# Fitting a minibinder to archaeal ribonuclease P protein component 4

How can a small protein grip a surface that mixes oily side chains, charged groups and exposed backbone? Burying nonpolar atoms is generally favorable, but polar atoms stripped of water need new partners. That is the problem posed by this site on archaeal ribonuclease P protein component 4, a subunit of a tRNA-processing enzyme.

Target sequence: MAKKRITNREARRIAQARMARLLDLAAIEVREGREERSRRYVTLARSIGMRTKTPMLKDRPYCKKCMIALIPGHNCRIRLRSDRVVVHCLSCGSVRRIPYLREKRGEQNGQEKETGTDRKRQRPQANNTHR

Starting binder, 78 residues: GEEEYYKKYKYIMVKTNRGDGFVVDVENMSPEEIIEKIKEIEKEFGDELEVIYPKSKEEMEKYKRIYKALKKYFFRLQ

Predicted starting complex, target first:
């Protein structure tokens, strides 16, 4: 029986499945108010991924500083800036900046930090968007 | 196509009163489905949403870039 070949593919598939379940549990624990359990599940998923060389799942976000599962609107805030998305983790206060423009093209004066240049666009007027 | 971009949005921006913002892919949604999606997001965030439609092709491309950046980290953000 070619156990070695089947085992390697199976081991990687099992690792991916275990990591996905752990990250799903981590998100549930945040919703239930158990932040430390969320961090433990994320940490376990990372450990599996490192040991088996399986990348973390992109569709289950977590805070890379404090290891908590991130749920937008609950324990993190997402701010849109002119050239980047800013994600604040409310559990540990870390800030992550995700550029979405090519820096070569957007270099007019684009070294703005999170300092207040963009804070003036709160919500100029409520729009009626329902039917 | 030649369709009016108001009638065929691919991406819309959504903002909360607390300053959260993200982009939703609505290419395959009817206007009724978009309304229902917005109501779901309002319930999840516990806040009213401002919906901002792109007014030009350039804004549509900006929304697309924001959507892709968020999708890398928040694929389950719906």

All structures and binding changes here are computed predictions, unconfirmed by measurement. Each candidate makes swaps in the parent sequence, the best binder so far, and replaces it only if predicted to be better. Swapped residues always belong to the binder.

## Helix 3 and the loops

What is the verdict on p.Lys64Arg/p.Tyr73Met? Both sit in helix 3, where Lys64 has no steady target contact and Tyr73 rests against target Arg96 and Ile98.

Result: Predicted beneficial, and both swaps carry forward. The binder shifts, and Met73 meets target Val87 and Arg96. A flexible nonpolar chain may suit this strand surface, though neither swap is tested alone.

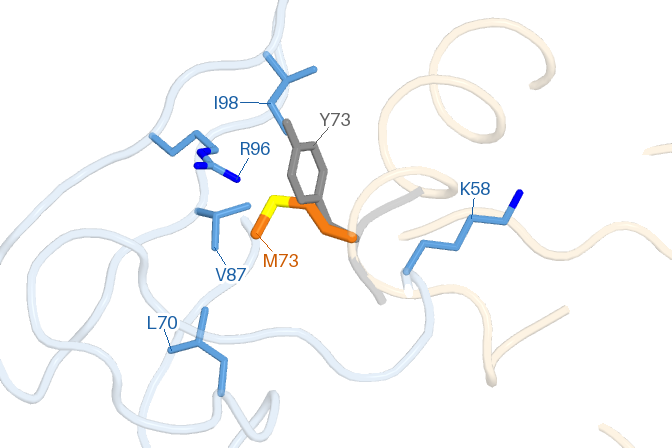
The p.Tyr73Met swap, with the old side chain gray, the new one orange, and target residues including Val87, Arg96 and Ile98 blue. The close-ups each come from a single predicted structure, whose polar contacts are dashed; the discussion ignores those that don't recur across predictions.

Could p.Lys68Asn boost affinity? Lys68, in helix 3, makes no lasting contact with the target.

Result: Yes, predicted binding improves, and the swap stays. Asn68 has no steady partner either, so contacts do not explain the gain.

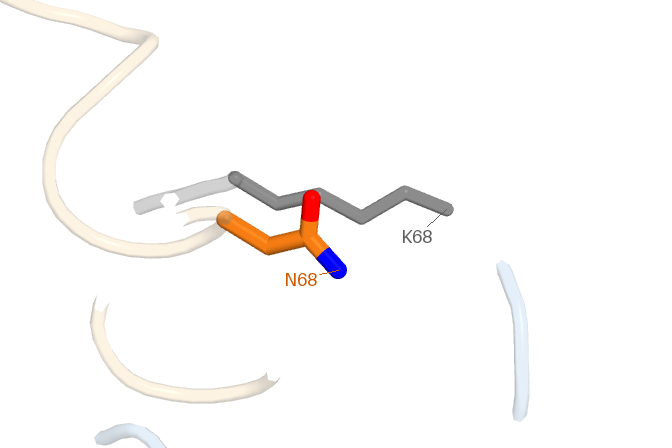
The p.Lys68Asn swap, with no target residue near enough to draw.

Keep, cut or indifferent: what is your call on p.Arg18Lys/p.Arg76Ser? These loop arginines lie near like charges, target Arg77 and Arg60 respectively, and Arg18 makes a backbone hydrogen bond with target Arg79.

Result: Cut; predicted binding worsens greatly. Lys18 makes backbone hydrogen bonds with target Arg77 and Arg79, while Ser76 grazes target Lys64 and Arg96. The binder moves and its Phe74 leaves target Pro72, perhaps outweighing any relief of repulsion.

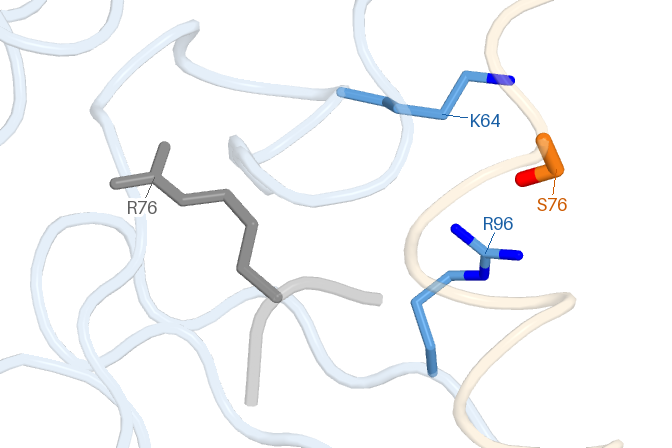
The p.Arg76Ser swap near target Lys64 and Arg96, with the old binder overlaid on the new pose.

## Around target Pro72

Is p.Phe45Tyr/p.Lys62Ile harmful or helpful? Phe45 in helix 2 covers target Pro72 and Gly73; Lys62 in helix 3 leans on target Tyr100.

Result: Very harmful, the prediction says. Tyr45 adds a hydrogen bond to target Gly73, but Ile62 scarcely reaches target Tyr100. The shifted binder loses its Asp20 bond to target Ile78, possibly a poor trade.

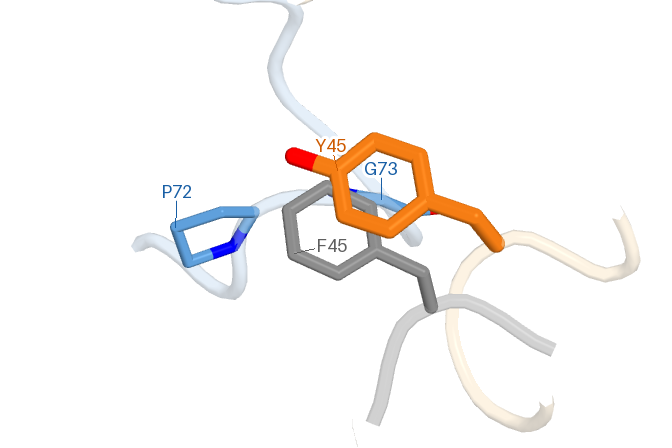
The p.Phe45Tyr swap beside target Pro72 and Gly73.

What happens to binding with p.Glu3His/p.Asn17Lys/p.Arg18Lys/p.Phe74Gly? Glu3 (helix 1) and Asn17 (loop) lack steady contacts, and Arg18 bonds to target Arg79. Loop residue Phe74 occupies a hydrophobic patch: target Pro61, Pro72, Cys76, Ile78 and Val87.

Result: Predicted binding improves, and all four carry forward. His3 and Lys17 remain unengaged, while Lys18 and Gly74 only brush the target. However, binder Phe22, Met73 and Phe75 gain target Ile78, Ile98 and Pro61, respectively. Glycine may let its neighbors settle, although no swap can take sole credit.

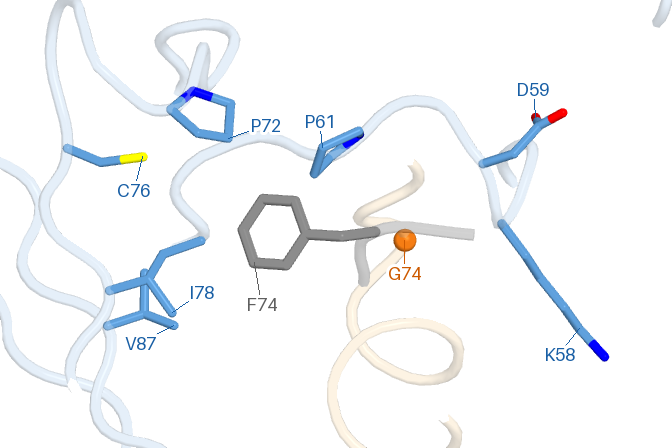
The p.Phe74Gly swap amid target residues including Pro61, Pro72 and Ile78.

## The paired strands

What is the verdict on p.Val24Ile/p.Glu48Pro? Neither Val24 in strand 2 nor loop residue Glu48 steadily touches the target.

Result: Predicted detrimental. Ile24 skims target Pro72, and Pro48 finds no partner. Binder Gly21 switches its backbone pairing from target Ile78 to Leu80, suggesting a less favorable strand alignment.

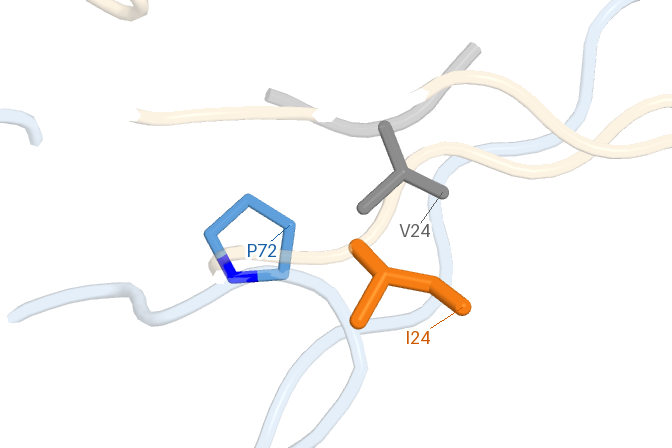
The p.Val24Ile swap near target Pro72, with the old binder overlaid on the new pose.

Could p.Gly19Ala/p.Phe22Trp/p.Arg65Ser/p.Arg76Tyr strengthen binding? In strand 2, Gly19 hydrogen-bonds to target Arg79, and Phe22 covers target Pro72 and Ile78. Arg65 in helix 3 touches target Tyr100, while Arg76 forms a salt bridge with target Asp59.

Result: No, expected binding falls sharply. Ala19 loses the bond, and Trp22 moves to target Arg77 and Arg79. Ser65 bonds to target Leu101 and Tyr76 meets target Lys58 and Asp59, but the strand slips again, which may outweigh these contacts.

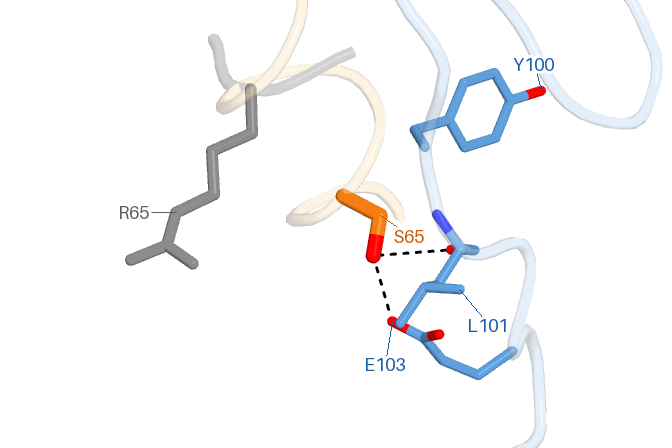
The p.Arg65Ser swap near target Tyr100, Leu101 and Glu103, with the old binder overlaid on the new pose.

Would you keep, cut or shrug at p.Phe22Ile/p.Asp47Met? Phe22 lies against target Pro72 and Ile78; loop residue Asp47 has no steady partner.

Result: Cut; modelled binding is far worse. Ile22 only grazes target Ile78 and Leu80, and Met47 stays unengaged. Plausible causes are the same strand slip and the loss of binder Glu44's salt bridge to target Arg31.

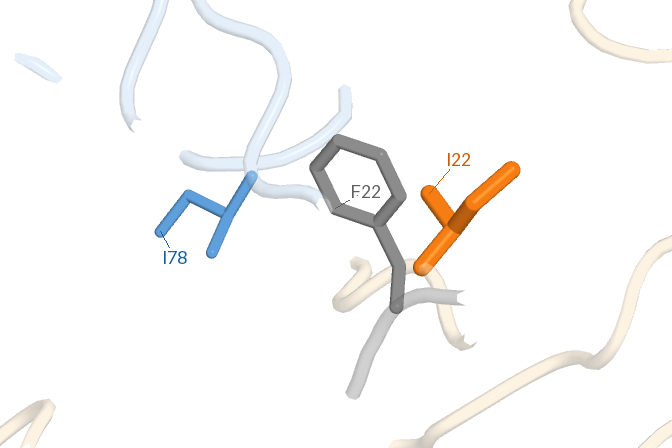
The p.Phe22Ile swap near target Ile78, with the old binder overlaid on the new pose.

## The tail and the hydrophobic patch

Is p.Tyr53Phe/p.Leu77Phe harmful or helpful? Both loop residues lack steady target contacts in the parent sequence.

Result: Helpful, by prediction, and both are kept. Phe77 reaches target Pro72 and Ile78, and binder Glu44 gains a hydrogen bond to target His74. Phe53 makes no steady contact, so added nonpolar burial at 77 is the likelier explanation, though it is not isolated.

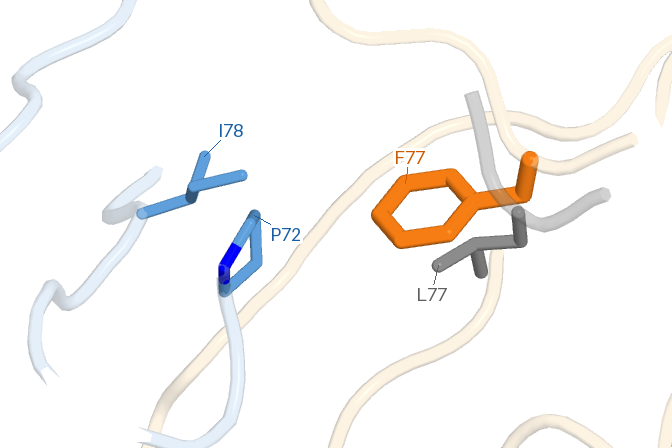
The p.Leu77Phe swap beside target Pro72 and Ile78.

How does binding respond to p.Arg65Glu/p.Phe75Leu? Arg65 touches target Tyr100 and pairs with target Glu103. Phe75 now fills the patch once held by binder Phe74.

Result: Predicted binding deteriorates greatly. Glu65 loses the salt bridge, and Leu75 no longer reaches target Leu70 or Cys76. Charge reversal and poorer filling could both contribute.

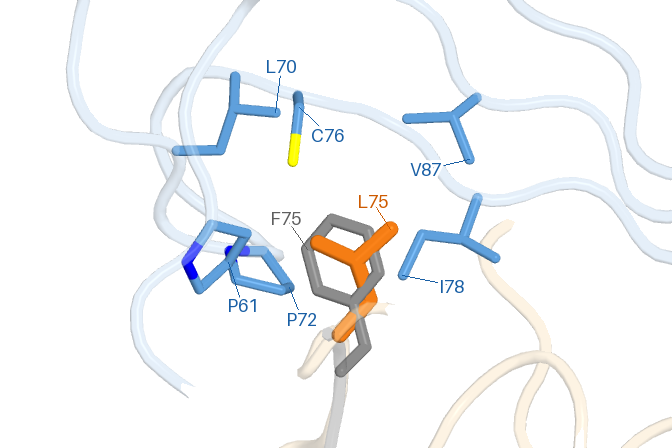
The p.Phe75Leu swap among target Pro61, Leu70, Pro72, Cys76, Ile78 and Val87.

What is the verdict on p.Met13Tyr/p.Ile66Trp/p.Lys72Tyr/p.Gly74Trp? Met13 (strand 1) touches target Leu80, and Ile66 (helix 3) touches target Leu80 and Tyr100. Lys72 is unengaged, while Gly74 skims target Lys58, Asp59 and Pro61.

Result: Predicted strongly detrimental. Every new ring finds contacts, with Trp66 reaching target Arg81 and Trp74 covering target Pro72 and Ile78. Yet the binder shifts, and its Lys62 and Ala69 lose their partners, suggesting too much bulk.

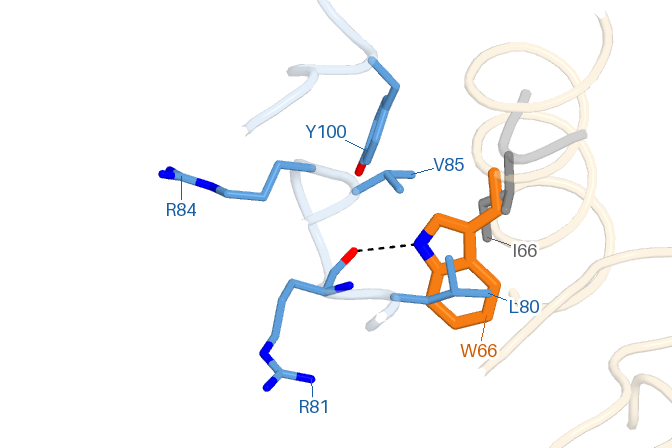
The p.Ile66Trp swap near target residues including Leu80, Arg81 and Tyr100.

## Beside target Ile78 and Leu80

Could p.Gly21Trp raise affinity? Gly21 in strand 2 pairs backbone to backbone with target Ile78.

Result: No, computed binding weakens. Trp21 keeps that bond and adds contact with target Leu80, but binder Gly19 loses its bond to target Arg79. A side chain here may strain the close fit.

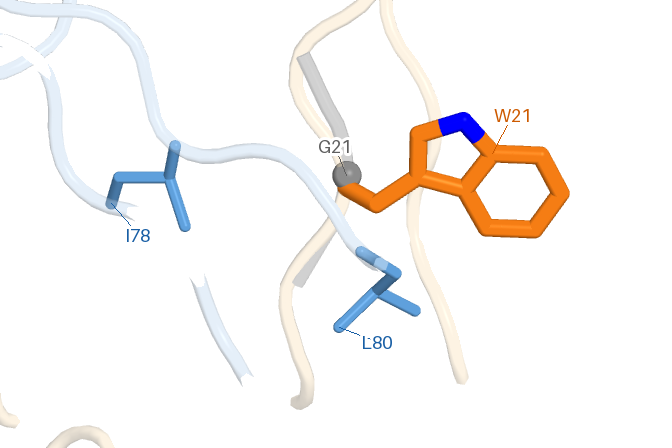
The p.Gly21Trp swap beside target Ile78 and Leu80.

Keep, cut or indifferent on p.Gly21Asn/p.Phe77His? Gly21 bonds to target Ile78, and Phe77 covers target Pro72 and Ile78.

Result: Cut; predicted binding drops steeply. Asn21 retains the pairing and touches target Leu80, while His77 disengages. The more polar ring probably suits this patch poorly, though Asn21 may share the blame.

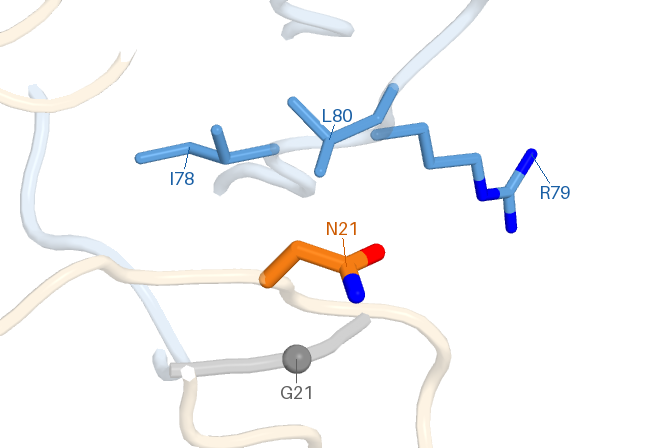
The p.Gly21Asn swap beside target Ile78, Arg79 and Leu80.

## Along helix 3 into the tail

Is p.Arg65Met/p.Phe77Tyr harmful or helpful? Arg65 engages target Tyr100 and Glu103; Phe77 rests on target Pro72 and Ile78.

Result: Predicted very harmful. No reliable binding arrangement emerges, so contacts cannot say why. Losing a charge and burying a hydroxyl are only possibilities.

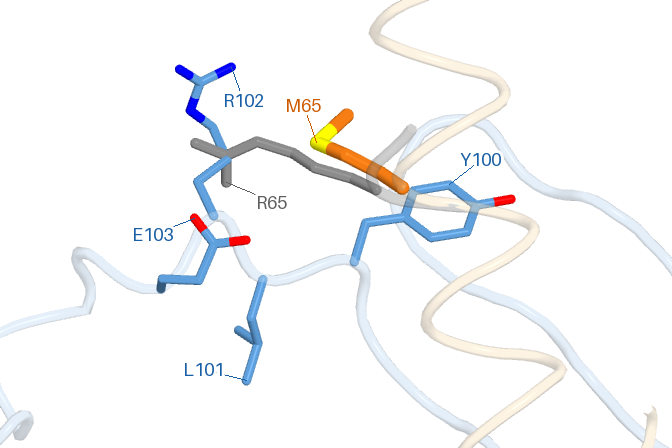
The p.Arg65Met swap with target Tyr100, Leu101, Arg102 and Glu103.

What happens when the binder carries p.Ile66Val/p.Leu70Phe? In helix 3, Ile66 meets target Leu80 and Tyr100, and Leu70 meets target Ile78 and Val85.

Result: Modelled binding deteriorates severely. Both positions keep their partners, and Phe70 adds target Leu80, so the contacts leave this loss unexplained.

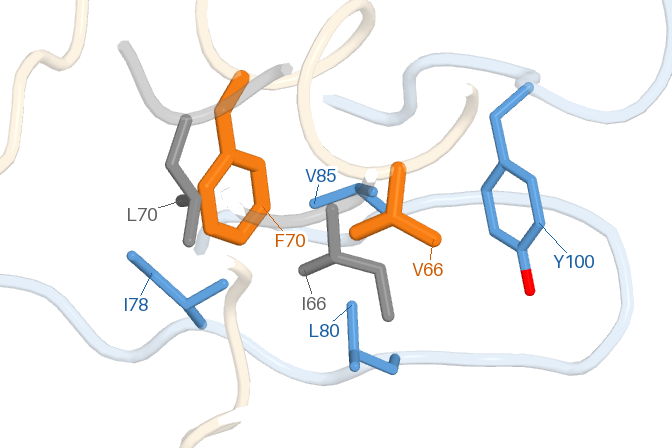
The p.Ile66Val/p.Leu70Phe swaps against target Ile78, Leu80, Val85 and Tyr100.

Your verdict on p.Gly74Val/p.Phe77Asn? Gly74 brushes target Lys58, Asp59 and Pro61, while Phe77 sits on target Pro72 and Ile78.

Result: Highly detrimental, by prediction. Val74 contacts target Lys58, Asn77 lets go, and the shifted binder's Phe75 leaves target Pro61. The tail seems to lose hydrophobic anchoring.

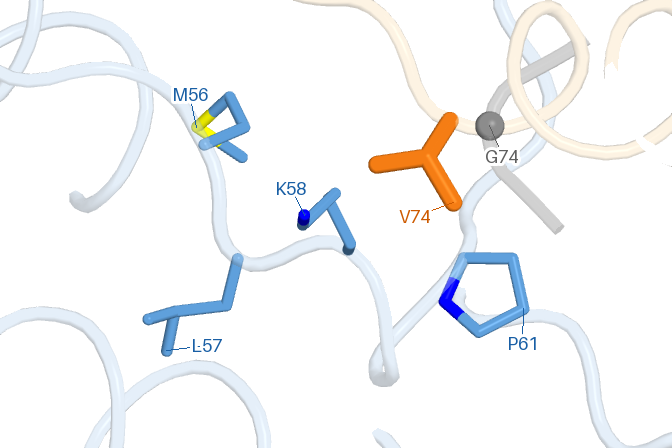
The p.Gly74Val swap near target Met56, Leu57, Lys58 and Pro61, with the old binder overlaid on the new pose.

Could p.Ala69Thr/p.Gly74Ala tighten binding? Ala69 in helix 3 touches target Ile98, and Gly74 lies lightly against target Lys58, Asp59 and Pro61.

Result: No, expected binding declines. Thr69 adds target Val85 and Ala74 sits more firmly, but binder Leu70 loses target Val85, and binder Glu44 loses its bonds to target Arg31 and His74. Even small additions may unsettle the fit.

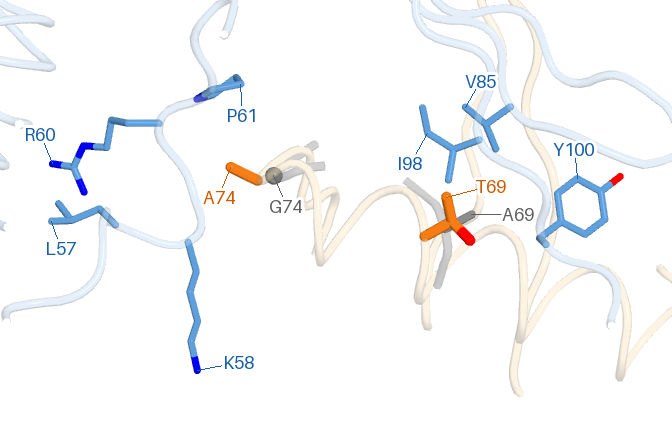
The p.Ala69Thr/p.Gly74Ala swaps near target residues including Lys58, Pro61, Val85 and Ile98.

Would you keep, cut or shrug at p.Gly19Asn/p.Asp20Trp/p.Arg65Trp/p.Gly74Leu? Gly19 and Asp20 hydrogen-bond to target Arg79 and Ile78, respectively. Arg65 pairs with target Glu103, and Gly74 skims the target loop around Asp59.

Result: Cut; predicted binding is far worse. This candidate cannot be placed with confidence, so crowding at the strand and tail remains a guess.

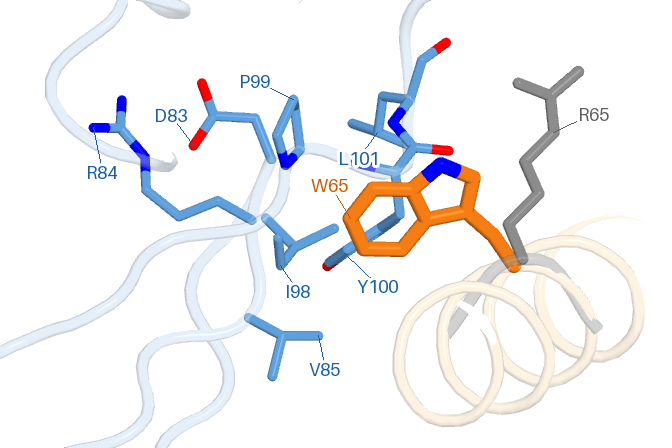
The p.Arg65Trp swap near target Ile98, Pro99, Tyr100 and Leu101, with the candidate overlaid on the parent's pose.

## The whole interface

The best candidate is the one that adds p.Tyr53Phe/p.Leu77Phe. It inherits p.Glu3His/p.Asn17Lys/p.Arg18Lys/p.Lys64Arg/p.Lys68Asn/p.Tyr73Met/p.Phe74Gly, has a confidently modelled interface, and is predicted to be far better than the start.

Final sequence: GEHEYYKKYKYIMVKTKKGDGFVVDVENMSPEEIIEKIKEIEKEFGDELEVIFPKSKEEMEKYRRIYNALKKMGFRFQ

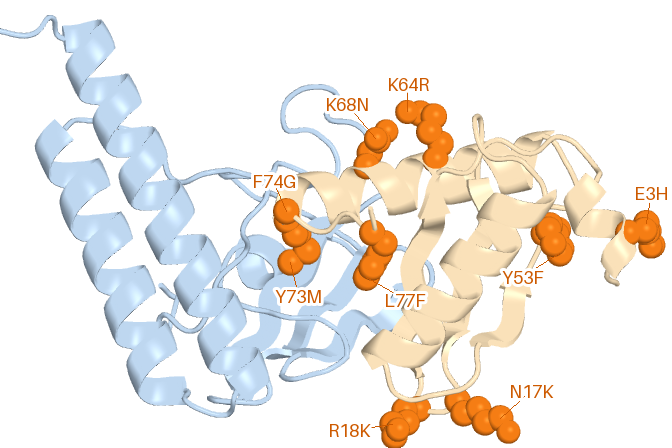
The final complex, with the target pale blue, the binder pale orange, and side chains that differ from the start as orange spheres.

What does this target want? Most swaps come in groups, so these preferences are largely inferred. The predictions favor a binder strand at positions 18 to 21 that hydrogen-bonds to target Ile78 and Arg79, with glycine at 19 and especially at 21.

They also favor nonpolar coverage. Binder Phe75 and Phe77, following a flexible Gly74, cover the patch around target Pro72 and Ile78, with binder Phe45 alongside. Binder Met13, Ile66, Ala69, Leu70 and Met73 supply aliphatic contacts across target Leu80, Val85, Val87 and Ile98. Complementary charges complete the interface: an acid at binder 44 for target Arg31, and arginine at binder 65 for target Glu103.

The predictions disfavor slipping the strand, enlarging position 21 or 74, making 77 more polar, removing the positive charge at 65, or putting rings at 66 or 70. Added contacts often fail to help when established ones are lost in exchange.